Biochemist: The site on the ATP synthase epsilon chain from Thermoleophilia bacterium mixes nonpolar strands with polar groups and acidic loop residues. How can a binder cover the greasy parts without leaving the polar ones unpaired?

The target is: MAEFTLFPAKVVTPEGIAFDGEVQQLEVTSSAGGLGILARRSPVVADLKMGHIRAQLADGSWKVWASAEGFAQASDSTATIVVEDAIALQDIVASTATEWAQTGRERLAAAGDDVAEAKAAAHEVAWGEHLLALQGTETLTKH

The starting design, a 76-residue minibinder, is: SSAEEELRAEFFEKMRRLMREMKEELREYREEIEEGEGDEEELEEFARELARRLERLDEKMDEAIEEYAEALEELQ

Predicted starting complex, target first:
């Protein structure tokens, strides 16, 4: 039995629409901290930082993504989340995330005075490490 | 692919532009409420104008998302 009113939500990534369905609530990582979204809220637009997206389905279960930067928009009746990268928690592969972080460290070491490259490389390190930190975190898929 | 990268860049640029517009509308509304010493009717009209503008931006966002999803499928 759903505890909260269901509302339509979308999660959009560079791969396309990762989720399009009804949810009881959403939780995202805003630049100002954790942000919960329920039905019938005042309009909000939030910038998102590296973190996670949690969506509670009608049956009470949760879908969870590790997420990069983006935004969340919610209106009275719907919500949309658009992020520059995301991976479902169950799809994180530790060896792949480790290689990602290591590639980023090598790029950073090679960047020299190239500020844009150094910044991109540091982000790649942060993303890989973020995925490793979230891997296997069952508490995000529960209450 | 280069085509996917260009499509993605255009989509996220459009999304960032729409989000900036929505933020600006919300900020202007907040400022009018804080400065509003006008009568109740003037404040209600301003709220209706805000709702209309946000609805239009939301529609543009939904259209852009659907167009992006369709374009990705065509490239695959």
């Amino acid at each position: 039995m759903a505890e909260f009113t269901l509302f339509p939500a979308k999660v959009v990534t560079p791969e396309g629409i990762a989720f399009d369905g009804e949810v009881q609530q959403l939780e995202v990582t805003s630049s100002a901290g954790g942000l919960g979204i329920l039905a019938r809220r005042s309009p909000v637009v939030a910038d998102l930082k590296m973190g996670h997206i949690r969506a509670q389905l009608a049956d009470g279960s949760w879908k969870v993504w590790a997420s990069a930067e983006g935004f969340a928009q919610a209106s009275d009746s719907t919500a949309t989340i658009v992020v520059e990268d995301a991976i479902a928690l169950q799809d994180i592969v530790a060896s792949t995330a480790t290689e990602w972080a290591q590639t980023g460290r090598e790029r950073l070491a090679a960047a020299g005075d190239d500020v844009a490259e150094a910044k991109a490389a540091a982000h790649e390190v942060a993303w890989g490490e973020h995925l490793l930190a979230l891997q296997g975190t069952e508490t995000l898929t529960k209450h | 692919s280069s085509a996917e990268e260009e499509l993605r860049a255009e989509f996220f640029e459009k999304m960032r532009r729409l989000m900036r517009e929505m933020k600006e509308e919300l900020r202007e509304y907040r400022e009018e409420i804080e400065e509003g010493e006008g009568d109740e009717e003037e404040l209600e009209e301003f709220a209706r104008e805000l709702a209309r503008r946000l609805e239009r931006l939301d529609e543009k966002m939904d259209e852009a998302i659907e167009e992006y999803a369709e374009a990705l499928e065509e490239l695959q």

Structural biologist: It has to match both shape and chemistry, here with side chains from two helices. All the structures and binding outcomes we discuss are computed predictions, not laboratory measurements.

Biochemist: The first candidate changes the binder by R8K and R16Q. Does binding survive intact?

Structural biologist: No, it is predicted to weaken sharply. Lys8 keeps the arginine's contact with target Pro14, but Gln16 gives up a salt bridge to target Glu84 and only grazes Phe71. Losing that charge may matter, though the two changes can't be separated. The start remains our working design.

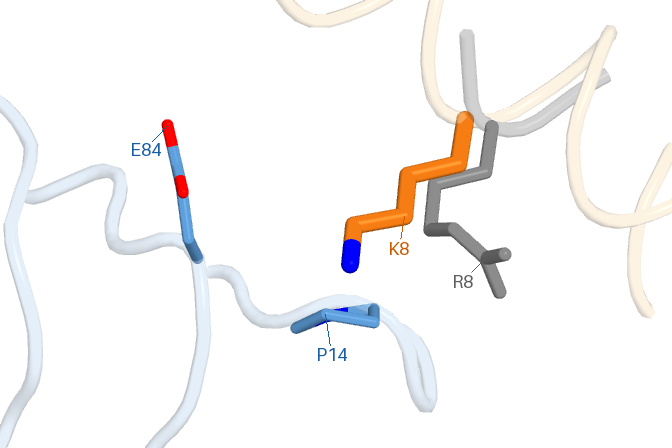
R8K beside target Pro14 and Glu84, with the old side chain gray, the new one orange and target residues blue. Throughout, dashed lines are the polar contacts of just the one model drawn; the text follows the consensus of the predictions, so the two can differ.

Biochemist: Claim: F12L with R16K makes a better binder. Agree or disagree?

Structural biologist: Disagree; predicted binding is far worse. Binder Phe12 lies against target Pro14, Val82, Val83 and Glu84, and leucine may be too small to replace it. Lys16 keeps the positive charge, but without a reliable pose its pairing with Glu84 is unknown.

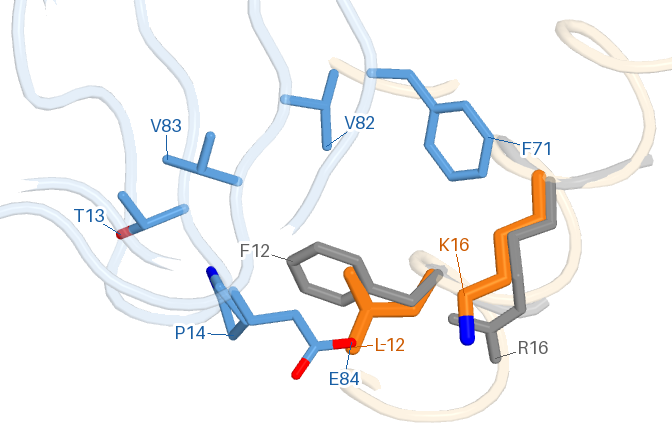
F12L and R16K with target Thr13, Pro14, Phe71, Val82, Val83 and Glu84.

Biochemist: True or false: F12I with M61Y would favor binding.

Structural biologist: False; the prediction strongly disfavors it. Isoleucine puts a branched chain where the flat ring sits, while tyrosine replaces a flexible methionine against target Phe71, Gln73 and Thr80. Either could spoil the fit, but the candidate can't be placed with confidence.

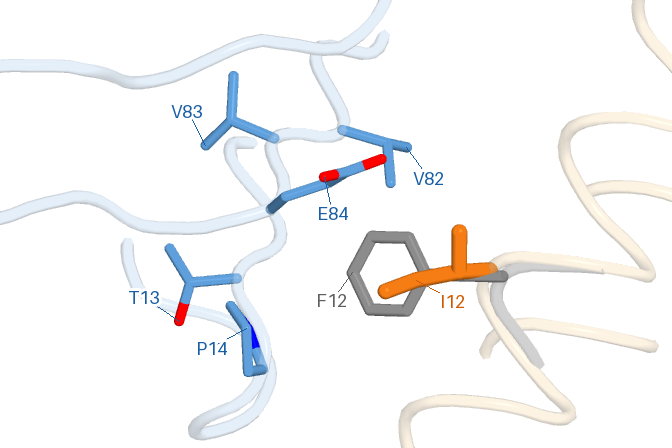
F12I laid onto the earlier pose, with target Thr13, Pro14, Val82, Val83 and Glu84.

Biochemist: Does binding hold up under E66W and L72H?

Structural biologist: No, modelled binding falls steeply. Binder Glu66 only brushes target Lys10 and Ile17, and binder Leu72 skims the target loop from Pro14 to Gly16. Such light contacts don't explain so large a loss, and no dependable pose emerges.

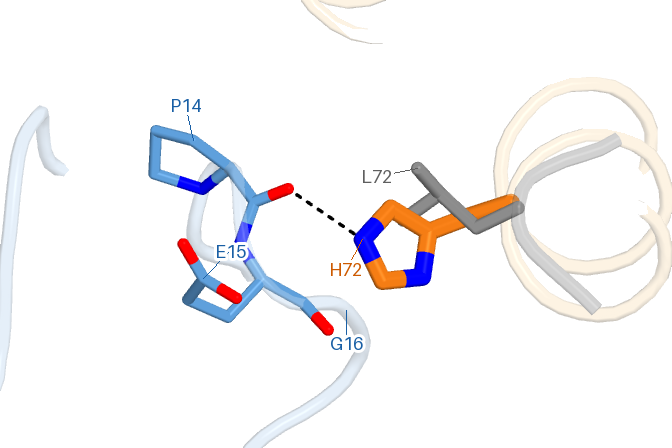
L72H beside target Pro14, Glu15 and Gly16.

Biochemist: Suppose I claim that E66R with L72I beats the working design. Do you agree?

Structural biologist: I disagree; it is expected to bind worse. Arg66 finds no lasting partner, and Ile72 just reaches target Glu15. Reversing a charge near target Lys10 could be unfavorable, though that is only an inference.

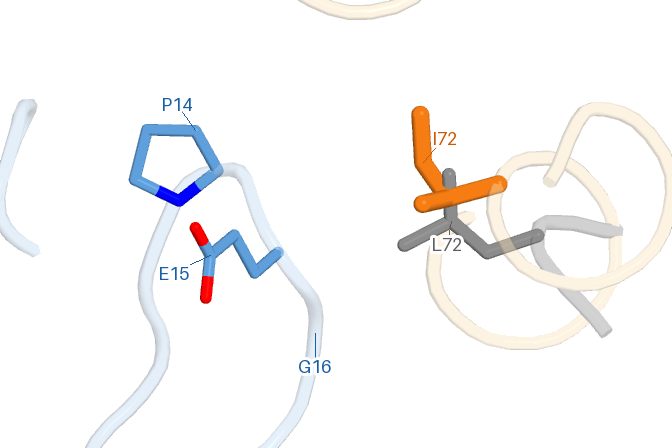
L72I beside target Pro14, Glu15 and Gly16.

Biochemist: True or false: F12M, M19F and M61R together would help binding.

Structural biologist: False; they lower predicted binding, and the binder sits differently. Position 19 leaves target Val45 and Phe71 for the patch around Pro14 and Val82 vacated by binder Phe12, while Met12 moves to target Glu15. Arg61 lands on target Ile17, near the like charge of Lys10. Perhaps the new ring substitutes for the missing one and pulls the helices out of register.

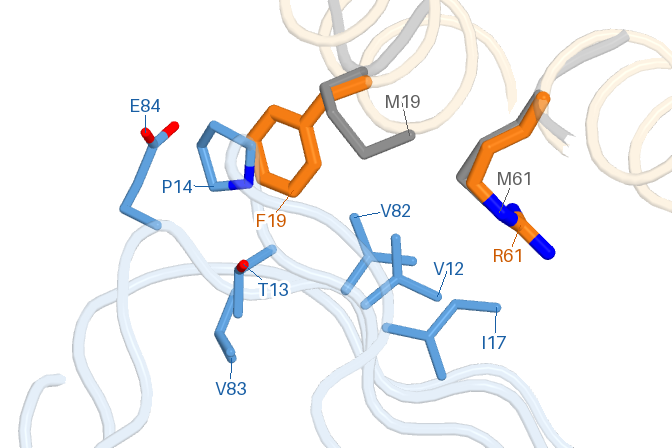
M19F and M61R, the old binder laid onto the new pose, with target residues including Pro14, Ile17 and Val82.

Biochemist: Does binding survive E4R, M19F and E73K?

Structural biologist: Yes, and it is predicted to improve. Position 4, previously without a steady partner, now forms a salt bridge with target Glu15. Phe19 keeps the methionine's contacts with target Val45 and Phe71 and extends to Ala46 and Asp47, while position 73 stays off the interface. Binder Leu26 also gains target Val45, and binder Met61 loses Thr80. The charge pair and the broader ring are both plausible contributors, and all three changes enter the working design.

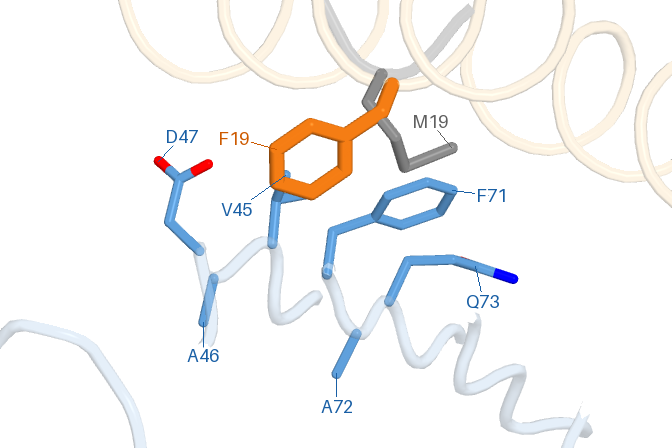
M19F with target Val45, Ala46, Asp47, Phe71, Ala72 and Gln73.

Biochemist: Claim: adding M15W and K23M gives a better binder. Agree or disagree?

Structural biologist: Disagree; computed binding is much worse, in a different pose. Position 15 leaves target Phe71 for Pro14, Gly16 and Ile17, and the tryptophan hydrogen-bonds to the Thr13 backbone. Position 23 trades target Val45 and a salt bridge with Asp47 for Phe71, Val82 and Glu84. Extra bulk and a lost charge pair may together dislodge the helix.

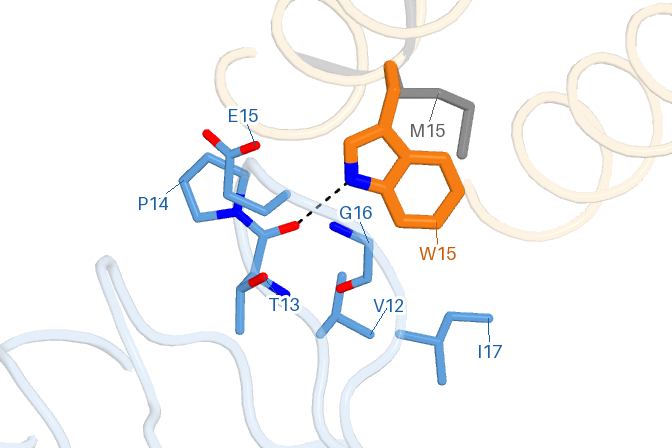
M15W, the old binder laid onto the new pose, with target Val12 through Ile17.

Biochemist: True or false: R16I, L54V and I65W would favor binding.

Structural biologist: False; they are predicted to hurt it badly, leaving no trustworthy pose. Binder Ile65 fits against target Val12 and Ile17, where tryptophan may be too large. Val54 shortens a side chain that reaches target Pro43, and Ile16 removes a positive charge, so the blame could be shared.

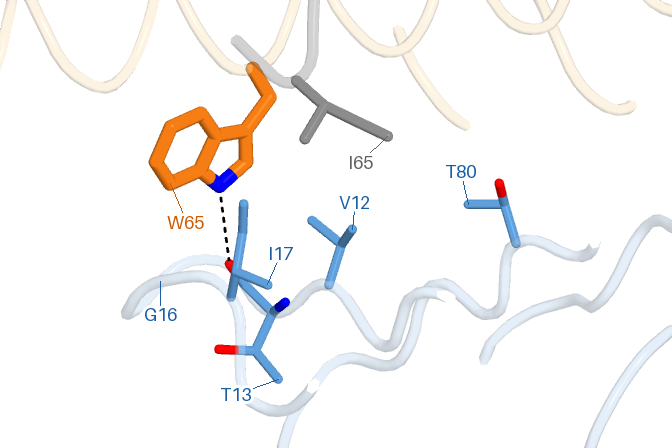
I65W with target Val12, Thr13, Gly16, Ile17 and Thr80.

Biochemist: Does binding come through L26I and M61R intact?

Structural biologist: Yes, and the prediction improves. Position 26 shifts from target Val45 to Pro43 and Val44. Where Met61 rests against target Phe71 and Gln73, Arg61 hydrogen-bonds to Gln73 and lies along Thr80. Arginine's long stem and polar tip seem to suit this spot, unlike its placement near Lys10 in the earlier shifted pose. Neither change can take sole credit, and both join the working design.

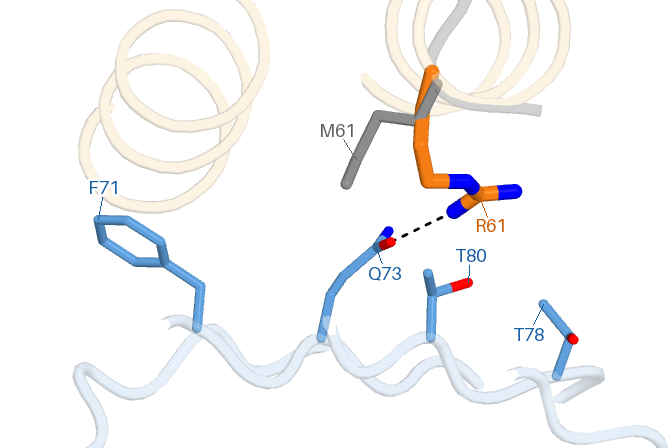
M61R with target Phe71, Gln73, Thr78 and Thr80.

Biochemist: Claim: the F12M, K23D candidate improves on that. Agree?

Structural biologist: No; it is modelled to bind worse. Met12 keeps target Pro14, Val82 and Glu84 but misses Thr13 and Val83, which the ring reaches in the working design. Asp23 still touches target Val45, but the salt bridge to Asp47 is gone. A new one between binder Arg8 and target Glu84 apparently doesn't compensate.

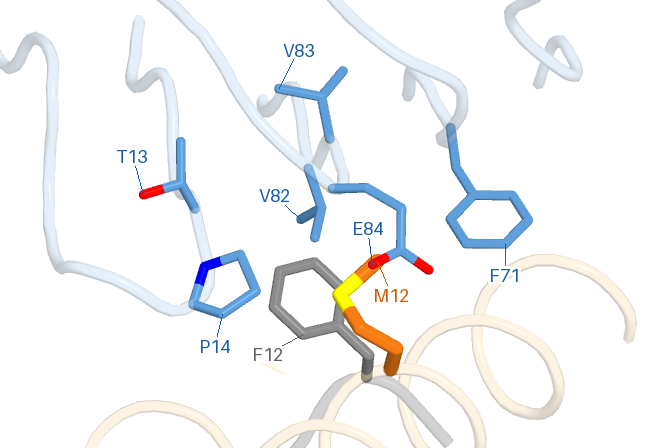
F12M with target Thr13, Pro14, Phe71, Val82, Val83 and Glu84.

Biochemist: True or false: F12M with E59R would favor binding.

Structural biologist: False; predicted binding drops. Position 59 has no stable target contact in either form, while Met12 again lets go of target Thr13 and Val83. Binder Phe11, Ile65 and Leu72 also lose target Val12, Ile17 and Glu15, respectively. That makes the missing ring the likelier cause.

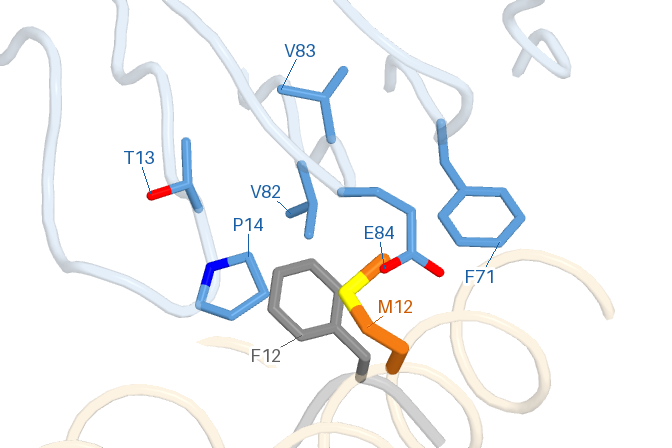
F12M amid target Thr13, Pro14, Phe71 and Val82 through Glu84.

Biochemist: Does binding survive R16K and E34A?

Structural biologist: Yes, it is predicted to stay about the same. In the working design, Arg16 leans on target Phe71 instead of pairing with Glu84, and lysine does likewise, presumably because it has a similar stem and charge. Position 34 stays clear of the target. Neither change is kept.

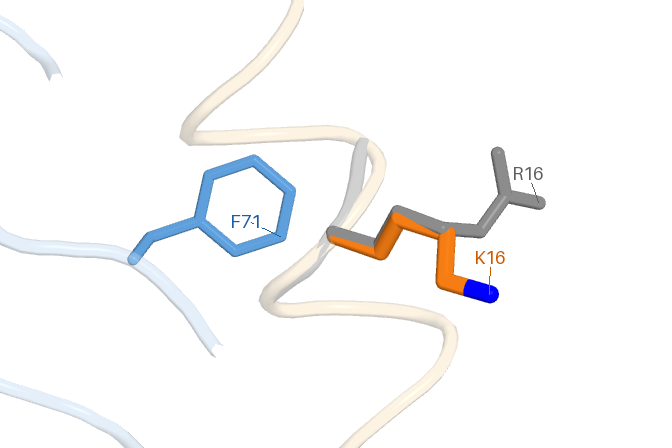
R16K beside target Phe71.

Biochemist: Claim: R30L with Y68I binds better than the working design. Agree or disagree?

Structural biologist: Disagree; it is expected to bind far worse. Arg30 and Tyr68 hydrogen-bond to the target backbone at Pro43 and Pro14, respectively, which neither new side chain can do. The pose shifts, with Leu30 against target Val45, Asp47 and Phe71, and Ile68 disengaged. Those bonds may hold the binder in register at opposite ends of the site.

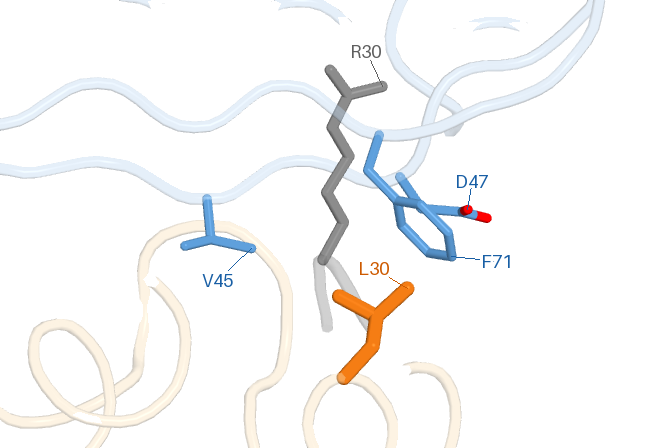
R30L, the old binder laid onto the new pose, with target Val45, Asp47 and Phe71.

Biochemist: True or false: combining F12M, R16K and K23D would help.

Structural biologist: False; computed binding weakens. Lys16 preserves the contact with target Phe71, but Met12 covers less than the ring, Asp23 can't pair with target Asp47, and binder Met22 slips off Val45. Since R16K appears tolerated in this design, suspicion falls on the other two changes.

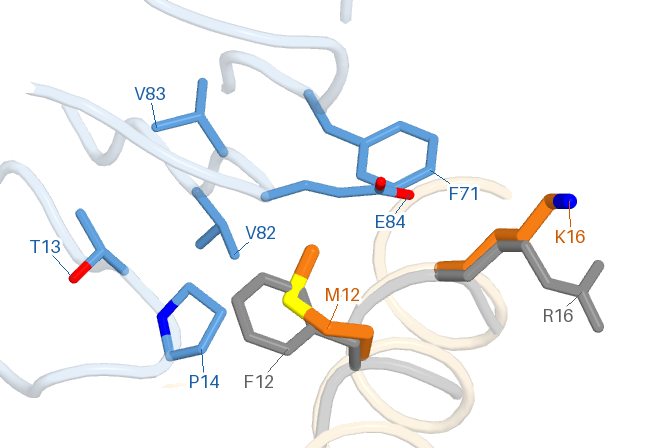
F12M and R16K with target Thr13, Pro14, Phe71, Val82, Val83 and Glu84.

Biochemist: Does binding withstand F12M, R16K and E24A?

Structural biologist: No, it weakens greatly in the prediction. Met12 retains target Val82 and Glu84 but loses Pro14 along with Thr13 and Val83, and binder Leu72 leaves Glu15. Lys16 stays on target Phe71, and position 24 has no steady contact before or after. A looser hold on the target loop may contribute, though the contacts don't fully explain the size of the drop.

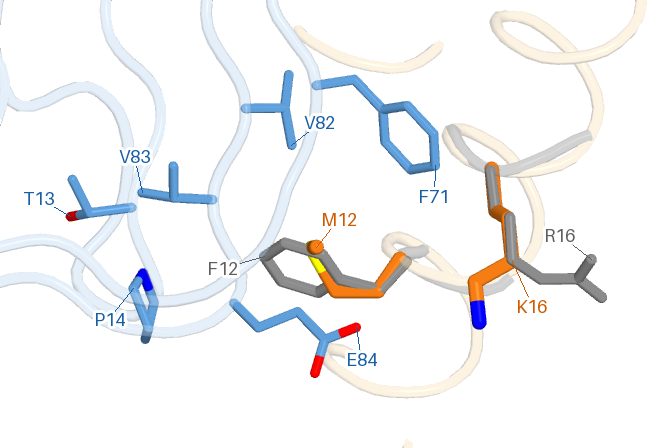
F12M and R16K amid target Thr13, Pro14, Phe71 and Val82 through Glu84.

Biochemist: Claim: L7V with A47E makes a better binder. Agree or disagree?

Structural biologist: Disagree; predicted binding is about equal. Neither binder position engages the target steadily before or after, which probably explains the indifference. The working design stays as it is.

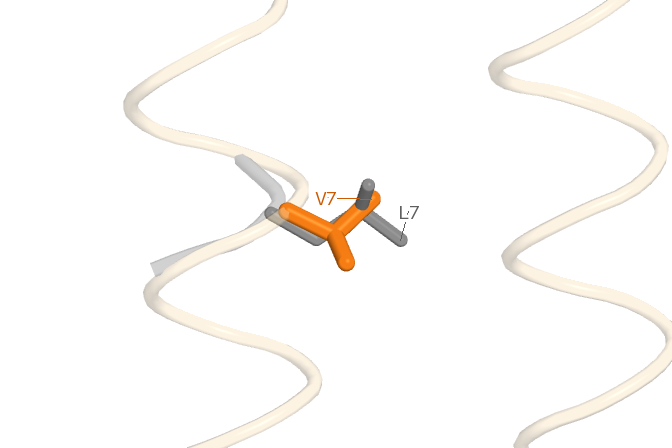
L7V, with no target residue close enough to be drawn.

Biochemist: Which design comes out best overall?

Structural biologist: The one carrying E4R, M19F, L26I, M61R and E73K. It is predicted to bind far better than the start, with a confidently modelled interface.

Its sequence is: SSAREELRAEFFEKMRRLFREMKEEIREYREEIEEGEGDEEELEEFARELARRLERLDEKRDEAIEEYAEALKELQ

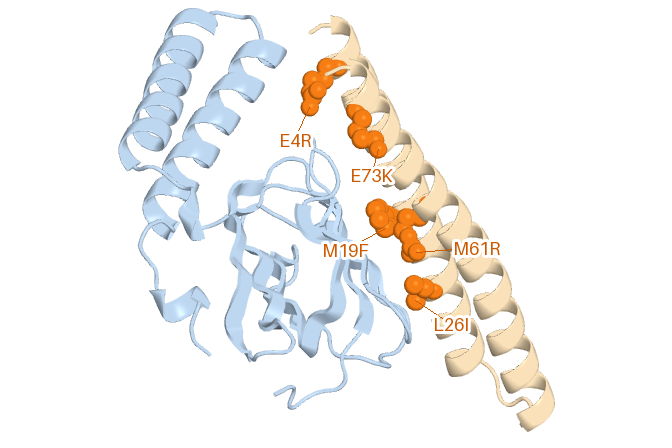
The whole final complex, target pale blue and binder pale orange, with side chains that differ from the start as orange spheres.

Biochemist: So what does this target want from a binder?

Structural biologist: The predictions favor a nonpolar center with aromatic rings at binder positions 12 and 19. Phe12 spans the target's Pro14 loop and Val82 through Glu84, while Phe19 covers Val45, Phe71, Gln73 and Val82. Around them, binder Phe11 and Ile65 meet target Val12, Met15 meets Val82, Met22 meets Val45, and Ile26 and Leu54 meet Pro43.

They also favor matched polar groups around that center: positive side chains at binder positions 4 and 23 for target Glu15 and Asp47, binder Asp58 and Arg61 to hydrogen-bond with target Gln73, and donors such as binder Arg30 and Tyr68 for the target backbone. In the final design, position 16 appears to accept arginine or lysine.

Because the changes come in groups, the warnings are inferences. The best supported is to keep Phe12, since every candidate replacing it has weaker predicted binding. The predictions also argue against tryptophan at binder positions 15 or 65, removing the positive charge at 23, and trading the hydrogen bonds at 30 and 68 for plain hydrocarbon. Even lightly engaged positions, such as 66 and 72, shouldn't be assumed free to change.